A lysine on one helix of L-dopachrome isomerase from Sedentaria sits amid the site studied here, with glutamates and leucines nearby. The binder is an antibody Fv. All structures and binding effects below come from computation, and none is a laboratory measurement.

Target: MPQFIINTNVPKAEIPPNMMAEVSELVSKLVGKPETYVATHVLPDQLMTFGGTTGRCALCTLYCIGKIGQEENKRYTAALMEKINRELKIDVDRMYIYYVDQERANVGWNGTTFA

Starting design: VH: EVQLQQSGAELVKPGASVKLSCTASGFTFTSHYIHWVKQRPEQGLEWIGRIYPFRGFIRYDPKFQGKATITADTSSNSAYLQVSSLTSEDTAVYYCARMPESEDDEGYWGQGTSVTVSS VL: DIQMTQTTSSLSASLGDRVTISCRASQDVYKFVNWYQQKPDGTVKLLIYYTNKLQSGVPSRFSGSGSGTDYSLTISNLEQEDVATYFCQQFILSPYTFGGGTKLEIK

Here is the predicted structure of the unmutated complex.
């Protein structure tokens, strides 16, 4: 089920208070799955570089059971990078988003798997 | 066929509360969002909030936080909107709707419930 | 909040005309735009969802287009039953705001 993780060197104090809720909703809309199954995680204050420099950057991963593919990922990238740029002031050329298509049997939730 | 049947018109006094109902049929109630929309006389549409009846996950427009309360009863396939501390600004037609939530999700509206707040 | 703007508040056209109603978002909404019709009796129906997808049961003379911040609804071969107010709505992020509406009349 959808999990979106953002690792960034942006300080925790600079993370907008509504960002987590808005990213959760955005992920739900993009992948077309109910928000009740979406988990979001921002890890601020990380020791990171991008292109050999320490300016603002992010390394992100989106996990989902299905809904991962060549054309879908282009749409997700455009929307997610714009959102992160707007919220954290990270240039879109200083981010990576990695997409992971999960197997149902390998995702546990509510005491079982999605198999 | 998908239907959202809303409760009848309400005439209520200032300071009271009203609870409006929206009963769904023709689709799996627990796996679709039910939205509520307000329309004051001669005005546009205002989104109030939505509920996902499985687990009761709710989002509100902050302007309606504390004024509106959305609930659902999965045993009766019904969503509810309670509007509290009524004033003349709450005089409106209130719609429930199943709205698109993704690129593949169609939408359906209830007929609306008129609420008149009068002394 | 994302603002949805319909600059034309009312519009008059003749039977058989082709009309276009515009809607602009205050930021990119990634095609998450719906179009609704409200008849004079208050009945509201979804016409178009996700920019250009036709709701089941809606005549094919209705179509939608757009991207980024600019979206439109087109009604071809205008009919008397199309007398209504038309609203756009973004549904990418809550609150799922509506445009102010465009009232269509037939002269």
């Amino acid at each position: 089920m959808p999990q979106f993780i953002i690792n960034t060197n942006v300080p925790k104090a600079e993370i907008p208070p509504n960002m987590m809720a808005e990213v959760s909703e955005l992920v739900s809309k993009l992948v077309g799955k109910p928000e009740t199954y979406v988990a979001t995680h921002v890890l601020p204050d990380q020791l990171m570089t991008f292109g050999g420099t320490t300016g603002r950057c992010a390394l992100c991963t989106l996990y989902c059971i299905g809904k991962i593919g060549q054309e879908e990922n282009k749409r997700y990238t455009a929307a997610l990078m714009e959102k992160i740029n707007r919220e954290l002031k990270i240039d879109v050329d200083r981010m990576y988003i990695y997409y992971v298509d999960q197997e149902r049997a390998n995702v546990g939730w509510n005491g079982t798997t999605f198999a | 066929e998908v239907q959202l049947q809303q409760s009848g018109a309400e005439l209520v006094k200032p300071g009271a509360s009203v609870k409006l109902s929206c009963t769904a049929s023709g689709f799996t109630f627990t796996s679709h969002y039910i939205h509520w929309v307000k329309q004051r006389p001669e005005q546009g549409l205002e989104w109030i909030g939505r509920i996902y009846p499985f687990r009761g996950f709710i989002r509100y427009d902050p302007k309606f936080q504390g004024k509106a309360t959305i609930t659902a009863d999965t045993s009766s396939n019904s969503a509810y909107l309670q509007v509290s501390s009524l004033t003349s600004e709450d005089t409106a037609v209130y719609y429930c709707a199943r709205m698109p939530e993704s690129e593949d999700d169609e939408g359906y509206w209830g007929q609306g419930t008129s609420v008149t707040v009068s002394s | 909040d994302i603002q949805m703007t319909q600059t034309t508040s009312s519009l008059s056209a003749s039977l058989g005309d082709r009309v276009t109603i515009s809607c602009r978002a205050s930021q990119d909404v990634y095609k998450f735009v719906n179009w609704y019709q409200q008849k004079p009796d208050g009945t509201v129906k979804l016409l178009i969802y996700y920019t250009n997808k036709l709701q089941s049961g809606v005549p094919s003379r209705f179509s939608g287009s757009g991207s980024g911040t600019d979206y439109s609804l087109t009604i071809s071969n205008l009919e008397q039953e199309d007398v209504a107010t038309y609203f756009c709505q973004q549904f990418i992020l809550s609150p799922y705001t509506f445009g102010g509406g465009t009232k269509l009349e037939i002269k």

Numbering is sequential along each chain, not a standard antibody scheme. Binder residues are marked VH or VL, and unmarked residues belong to the target. At the start, VL meets that lysine, Lys29, and its helix, while VH reaches Pro34 through Tyr37. Each trial is made on the current lead, the best design so far, and compared with it.

Trial 1. What does VH S31E do? VH Ser31, in CDR-H1, has no lasting contact with the target.

Result: The swap scores level with the starting design and is not kept. The glutamate finds no partner either, which probably explains why its charge matters so little.

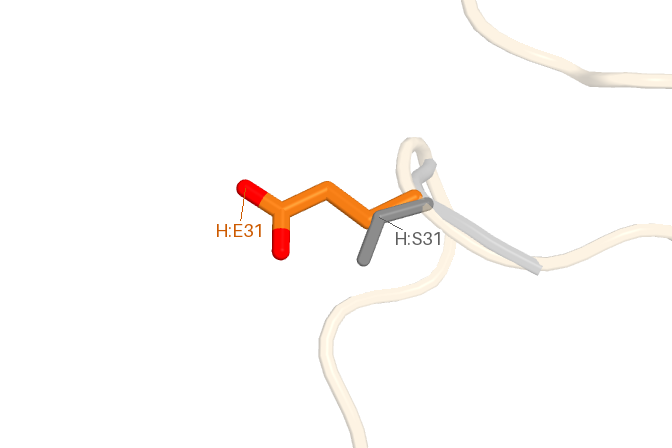
VH S31E has no target residue near enough to draw; close-ups show old side chains in gray, new ones in orange and target residues in blue. The close-ups each come from a single predicted structure, whose polar contacts are dashed; the discussion ignores those that don't recur across predictions.

Trial 2. How does VL F91Y fare? VL Phe91, in CDR-L3, hydrogen-bonds to Lys29 through its backbone.

Result: It is predicted to be tolerated, without gain, so the lead stands. Tyrosine keeps the bond, as expected for a contact made by the main chain.

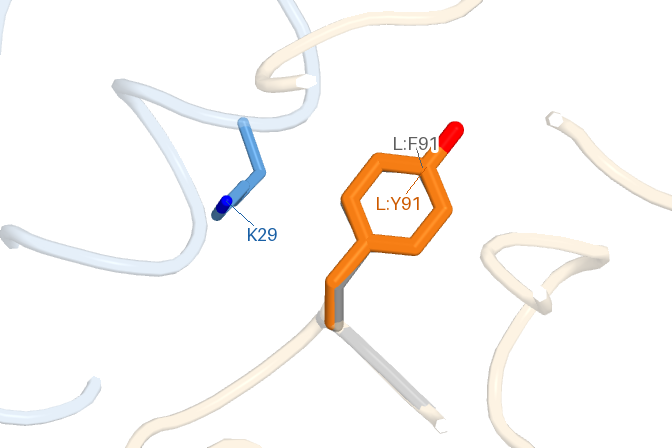
VL F91Y beside Lys29.

Trial 3. What follows from VH R50M with VL S94M? VH Arg50, in CDR-H2, forms a salt bridge with Glu35 but lies near the like-charged Lys29. VL Ser94, in CDR-L3, hydrogen-bonds to Glu25 through both backbone and side chain.

Result: The pair scores below the lead and is dropped. VH Met50 makes no stable contact, VL Met94 trades the side-chain bond for packing, and VH Arg59 loses its hold on Ala21 and Glu25. Two greasy side chains may suit this acidic patch poorly, but their effects cannot be separated.

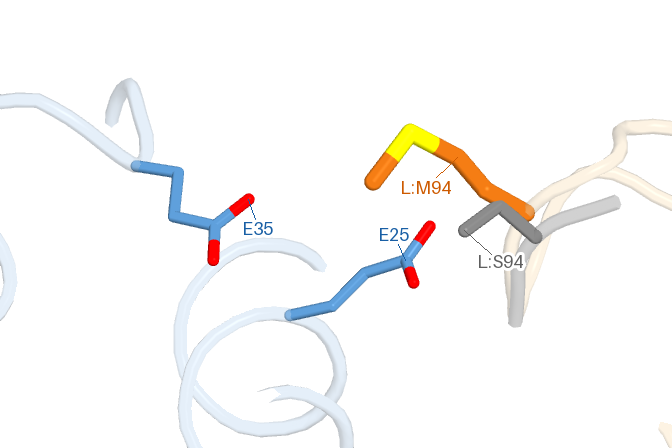
VL S94M with Glu25 and Glu35.

Trial 4. What about VH Y52L with VL Y50T? VH Tyr52, in CDR-H2, rests against Pro34 and Thr36, while VL Tyr50, in CDR-L2, only brushes Arg75.

Result: Together they are predicted to be damaging and are discarded. The leucine just grazes Thr36, the threonine loses touch with the target, and VL Phe32 slips off Leu30. Lost ring packing is a plausible cause, though neither swap is tested alone.

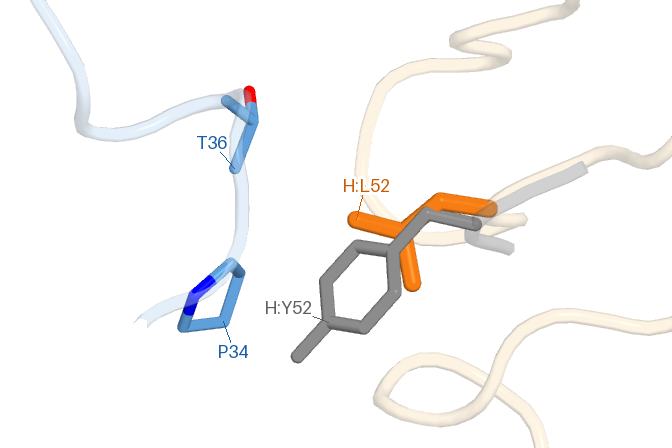
VH Y52L with Pro34 and Thr36.

Trial 5. How does VL I92V compare? VL Ile92, in CDR-L3, lies against Leu26 and Lys29.

Result: This design scores above the lead and replaces it. Valine only skims Glu25, Leu26 and Lys29, and some neighboring contacts fade. However, VH Arg55 and VH Phe57 now reach Thr36, and VL Asp28 meets Glu82. Removing a methyl group may let the whole Fv settle differently.

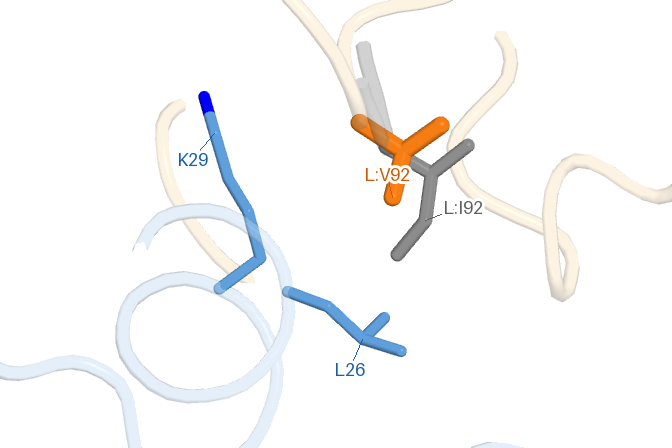
VL I92V with Leu26 and Lys29.

Trial 6. What happens when VL T51A accompanies VL F91Y? VL Thr51, in CDR-L2, has no regular target partner, and VL Phe91 makes its backbone bond to Lys29.

Result: The pair scores on a par with the lead, which stays. The alanine also makes no lasting contact and the backbone bond survives, so the interface seems little altered.

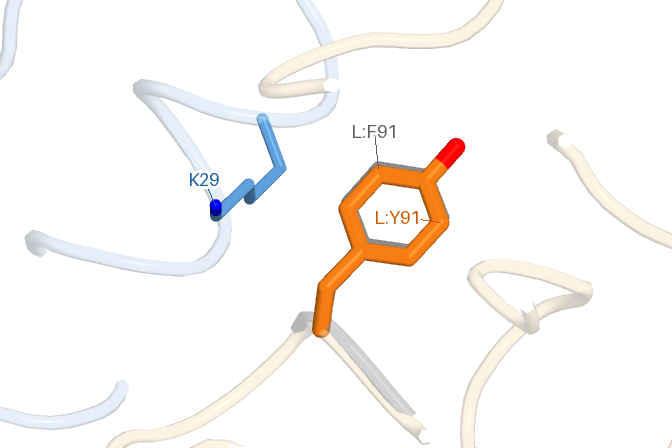
VL F91Y, from the paired swap, near Lys29.

Trial 7. And VL F91Y alone, now that VL Val92 is in place? The phenylalanine's contact is still the backbone bond to Lys29.

Result: Again it is predicted to be tolerated and is not adopted. The bond persists, and the added hydroxyl apparently contributes nothing.

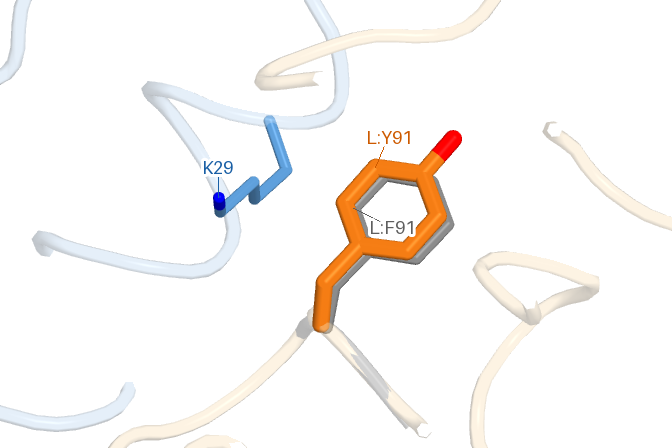
VL F91Y next to Lys29.

Trial 8. What does VL L93F change? VL Leu93, in CDR-L3, leans on Glu22 and Glu25.

Result: The design scores about the same, leaving the lead in place. The ring touches Glu22, Leu26 and Lys83, while VL Tyr30 gains Lys83 and VL Val92 gains Leu26. Extra packing evidently need not improve predicted binding.

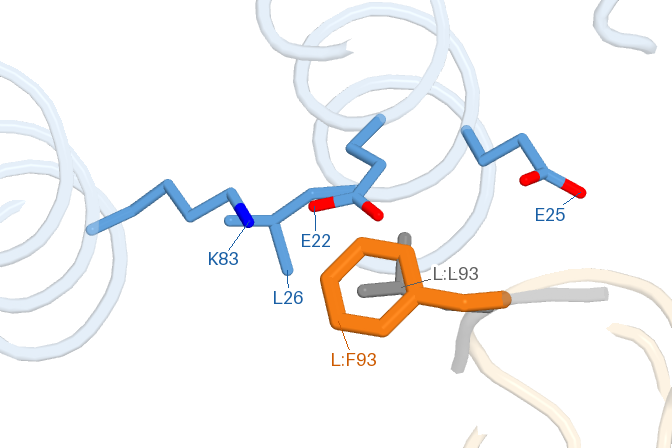
VL L93F among Glu22, Glu25, Leu26 and Lys83.

Trial 9. How does VL S94N perform? The serine holds Glu25 by backbone and hydroxyl.

Result: It is predicted to be tolerated but is not carried forward. Asparagine retains only the backbone bond, VL Tyr96 loses its bond to Glu25, and VL Phe91 switches from bonding with Lys29 to packing against it. The serine hydroxyl appears dispensable.

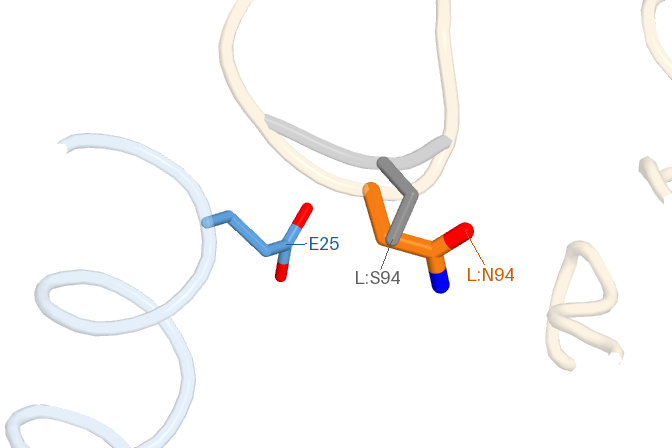
VL S94N beside Glu25.

Trial 10. What is the effect of VL F32N? VL Phe32, in CDR-L1, covers Lys29 and Leu30.

Result: The swap scores far below the lead and is rejected. Asparagine hardly reaches Lys29, VH Glu103 exchanges Arg75 for Lys67, and VH Arg55 loses its bond to Thr36. A short polar group probably cannot replace a ring lying over leucine and the hydrocarbon stem of lysine.

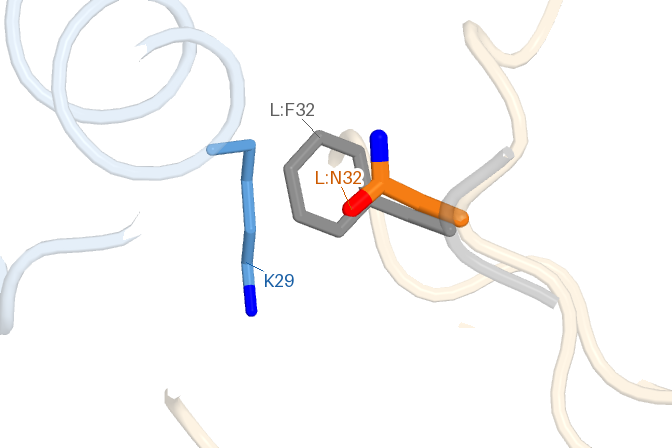
VL F32N near Lys29, with the old binder laid onto the new pose.

Trial 11. What about VL F32A, which puts a methyl group in place of the ring on Lys29 and Leu30?

Result: It is predicted to be severely damaging, and phenylalanine stays. Alanine scarcely touches Lys29 and the Fv shifts, breaking the bond from VH Tyr33 to the Glu35 backbone. The ring may help position both chains.

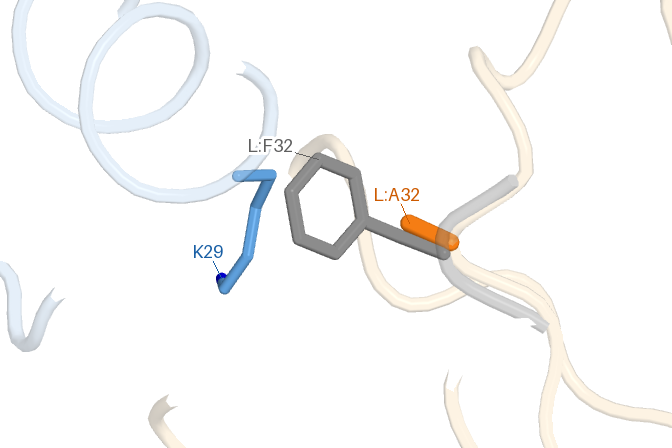
VL F32A near Lys29, with the old binder overlaid on the new pose.

Trial 12. How does VL F32L fare at the same contact with Lys29 and Leu30?

Result: This too scores far below the lead and is dropped. Leucine packs against Lys29 but misses Leu30, and VL Phe91 loses its backbone bond. Every replacement tried here gives up Leu30, suggesting that the ring's reach and flat shape matter beyond hydrophobicity.

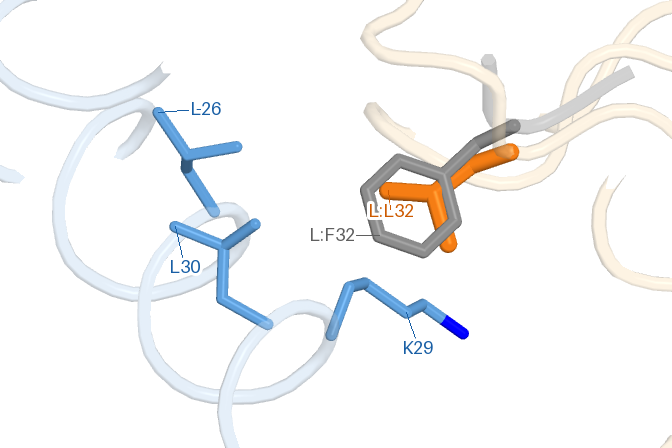
VL F32L with Leu26, Lys29 and Leu30.

Trial 13. What comes of VH R55K with VL L93G? VH Arg55, in CDR-H2, packs against and hydrogen-bonds to Thr36, and VL Leu93 contacts Glu22 and Glu25.

Result: The pair scores level, so the lead is unchanged. The lysine lies against Trp109, the glycine keeps only faint contacts, and VH Arg50 gains a salt bridge with Glu25. Taken with trial 8, this suggests that size matters little at VL position 93.

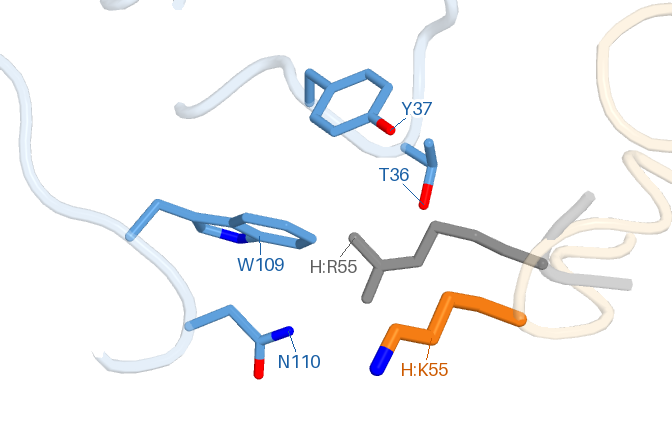
VH R55K with Thr36, Tyr37, Trp109 and Asn110.

Trial 14. What do VH P100Y and VL S94T do together? VH Pro100, in CDR-H3, grazes Lys29, and VL Ser94 bonds to Glu25.

Result: The combination is predicted to be damaging and is set aside. The tyrosine finds no steady partner, threonine keeps serine's bonds, and VL Tyr96 loses its bond to Glu25. Removing proline may loosen the loop, but the contacts do not identify the cause.

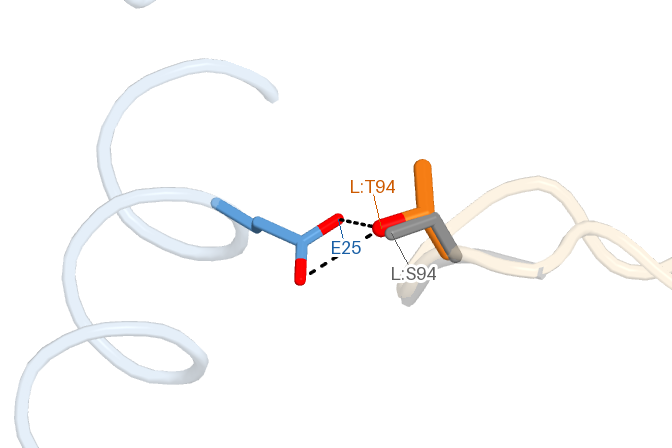
VL S94T beside Glu25.

Trial 15. How does VH R50K compare? The arginine pairs with Glu35 while sitting close to Lys29.

Result: The swap is predicted to be advantageous and becomes the current lead. Lysine loses the salt bridge and remains near the like-charged Lys29, so the contacts do not explain the gain. A slimmer positive side chain may simply fit better.

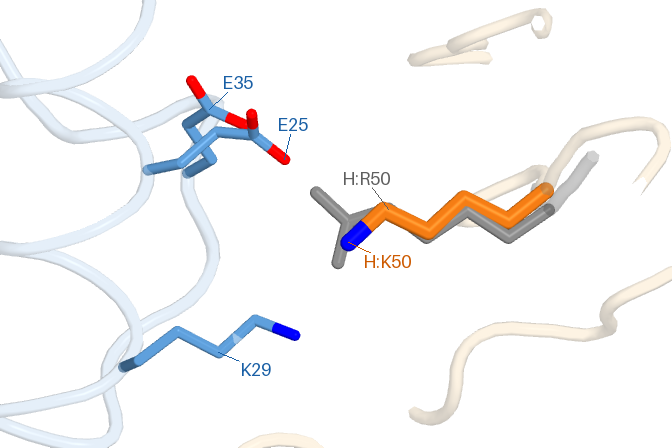
VH R50K with Glu25, Lys29 and Glu35.

Trial 16. What happens with VL S94D, where serine bonds to Glu25?

Result: It scores about even with the lead and is not kept. Aspartate preserves the backbone bond but brings negative charge near Glu25 and Glu35. Nearby positive residues may cushion that repulsion.

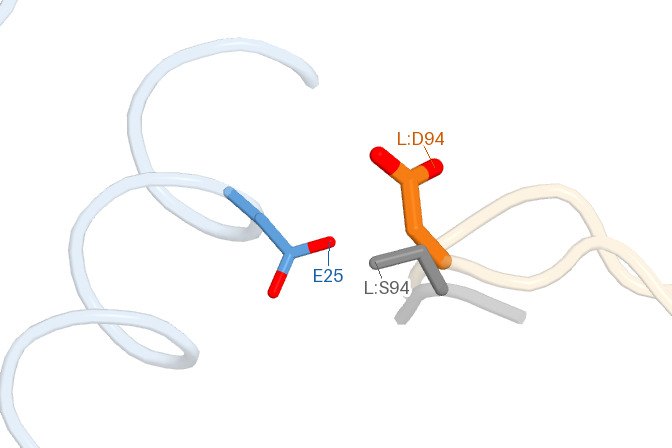
VL S94D next to Glu25.

Trial 17. What follows from VH R55N with VL Y96E? In the current lead, VH Arg55 rests on Thr36 and Trp109. VL Tyr96, in CDR-L3, bonds to Glu25 and packs against Lys29.

Result: The pair scores above the lead, and both swaps are kept. The asparagine hydrogen-bonds to Thr36, and the glutamate forms a salt bridge with Lys29. Both are sensible polar matches, but neither can be credited alone.

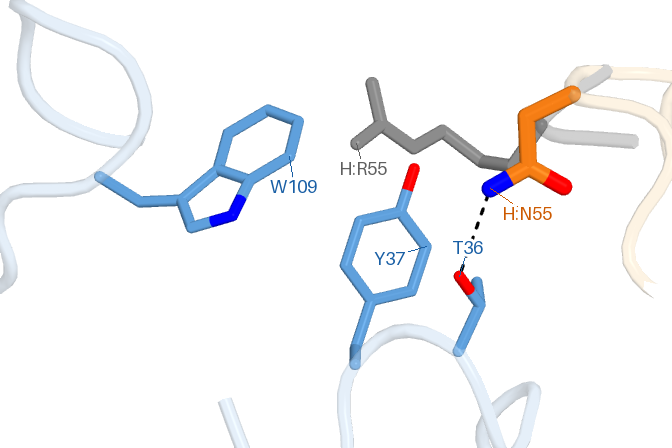
VH R55N with Thr36, Tyr37 and Trp109.

The best design overall carries VH R50K, VH R55N, VL I92V and VL Y96E. It scores far above the start, and its interface is predicted with confidence.

Final design: VH: EVQLQQSGAELVKPGASVKLSCTASGFTFTSHYIHWVKQRPEQGLEWIGKIYPFNGFIRYDPKFQGKATITADTSSNSAYLQVSSLTSEDTAVYYCARMPESEDDEGYWGQGTSVTVSS VL: DIQMTQTTSSLSASLGDRVTISCRASQDVYKFVNWYQQKPDGTVKLLIYYTNKLQSGVPSRFSGSGSGTDYSLTISNLEQEDVATYFCQQFVLSPETFGGGTKLEIK

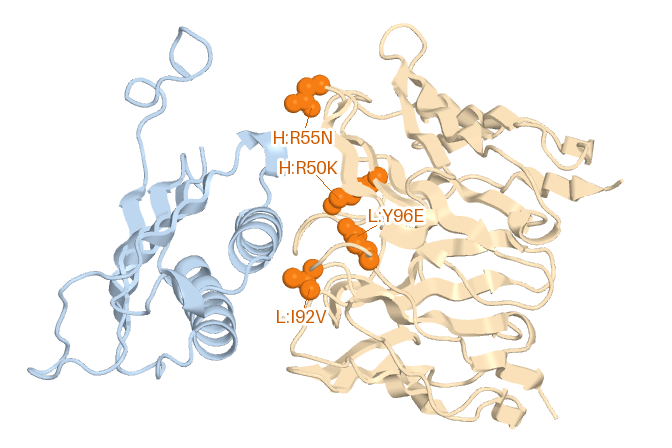
The final complex, with the target pale blue, the binder pale orange and side chains that differ from the start as orange spheres.

The predictions favor a binder that meets both parts of Lys29: acidic side chains at VH 101 and VL 96 for its charge, and phenylalanine at VL 32 across its stem and Leu30. That ring is the clearest requirement. They also favor valine over isoleucine at VL 92 and lysine over arginine at VH 50.

Around this center, the modelled interface uses VH Arg59 against Glu25 and Glu35, VH Glu103 against Arg75, and VL Tyr30 against Glu82 and Arg86, though none is varied here. VH Tyr52 and VH Phe57 lay rings along Pro34 to Thr36, with VH Asn55 bonding to Thr36. VL 91 and VL 94 bond through their backbones and accept some substitution, while VL 93 is permissive.

The predictions argue most strongly against a smaller, nonaromatic side chain at VL 32. They also disfavor the paired swaps that put methionines by the acidic patch, remove the tyrosines at VH 52 and VL 50, or replace VH Pro100 and VL Ser94.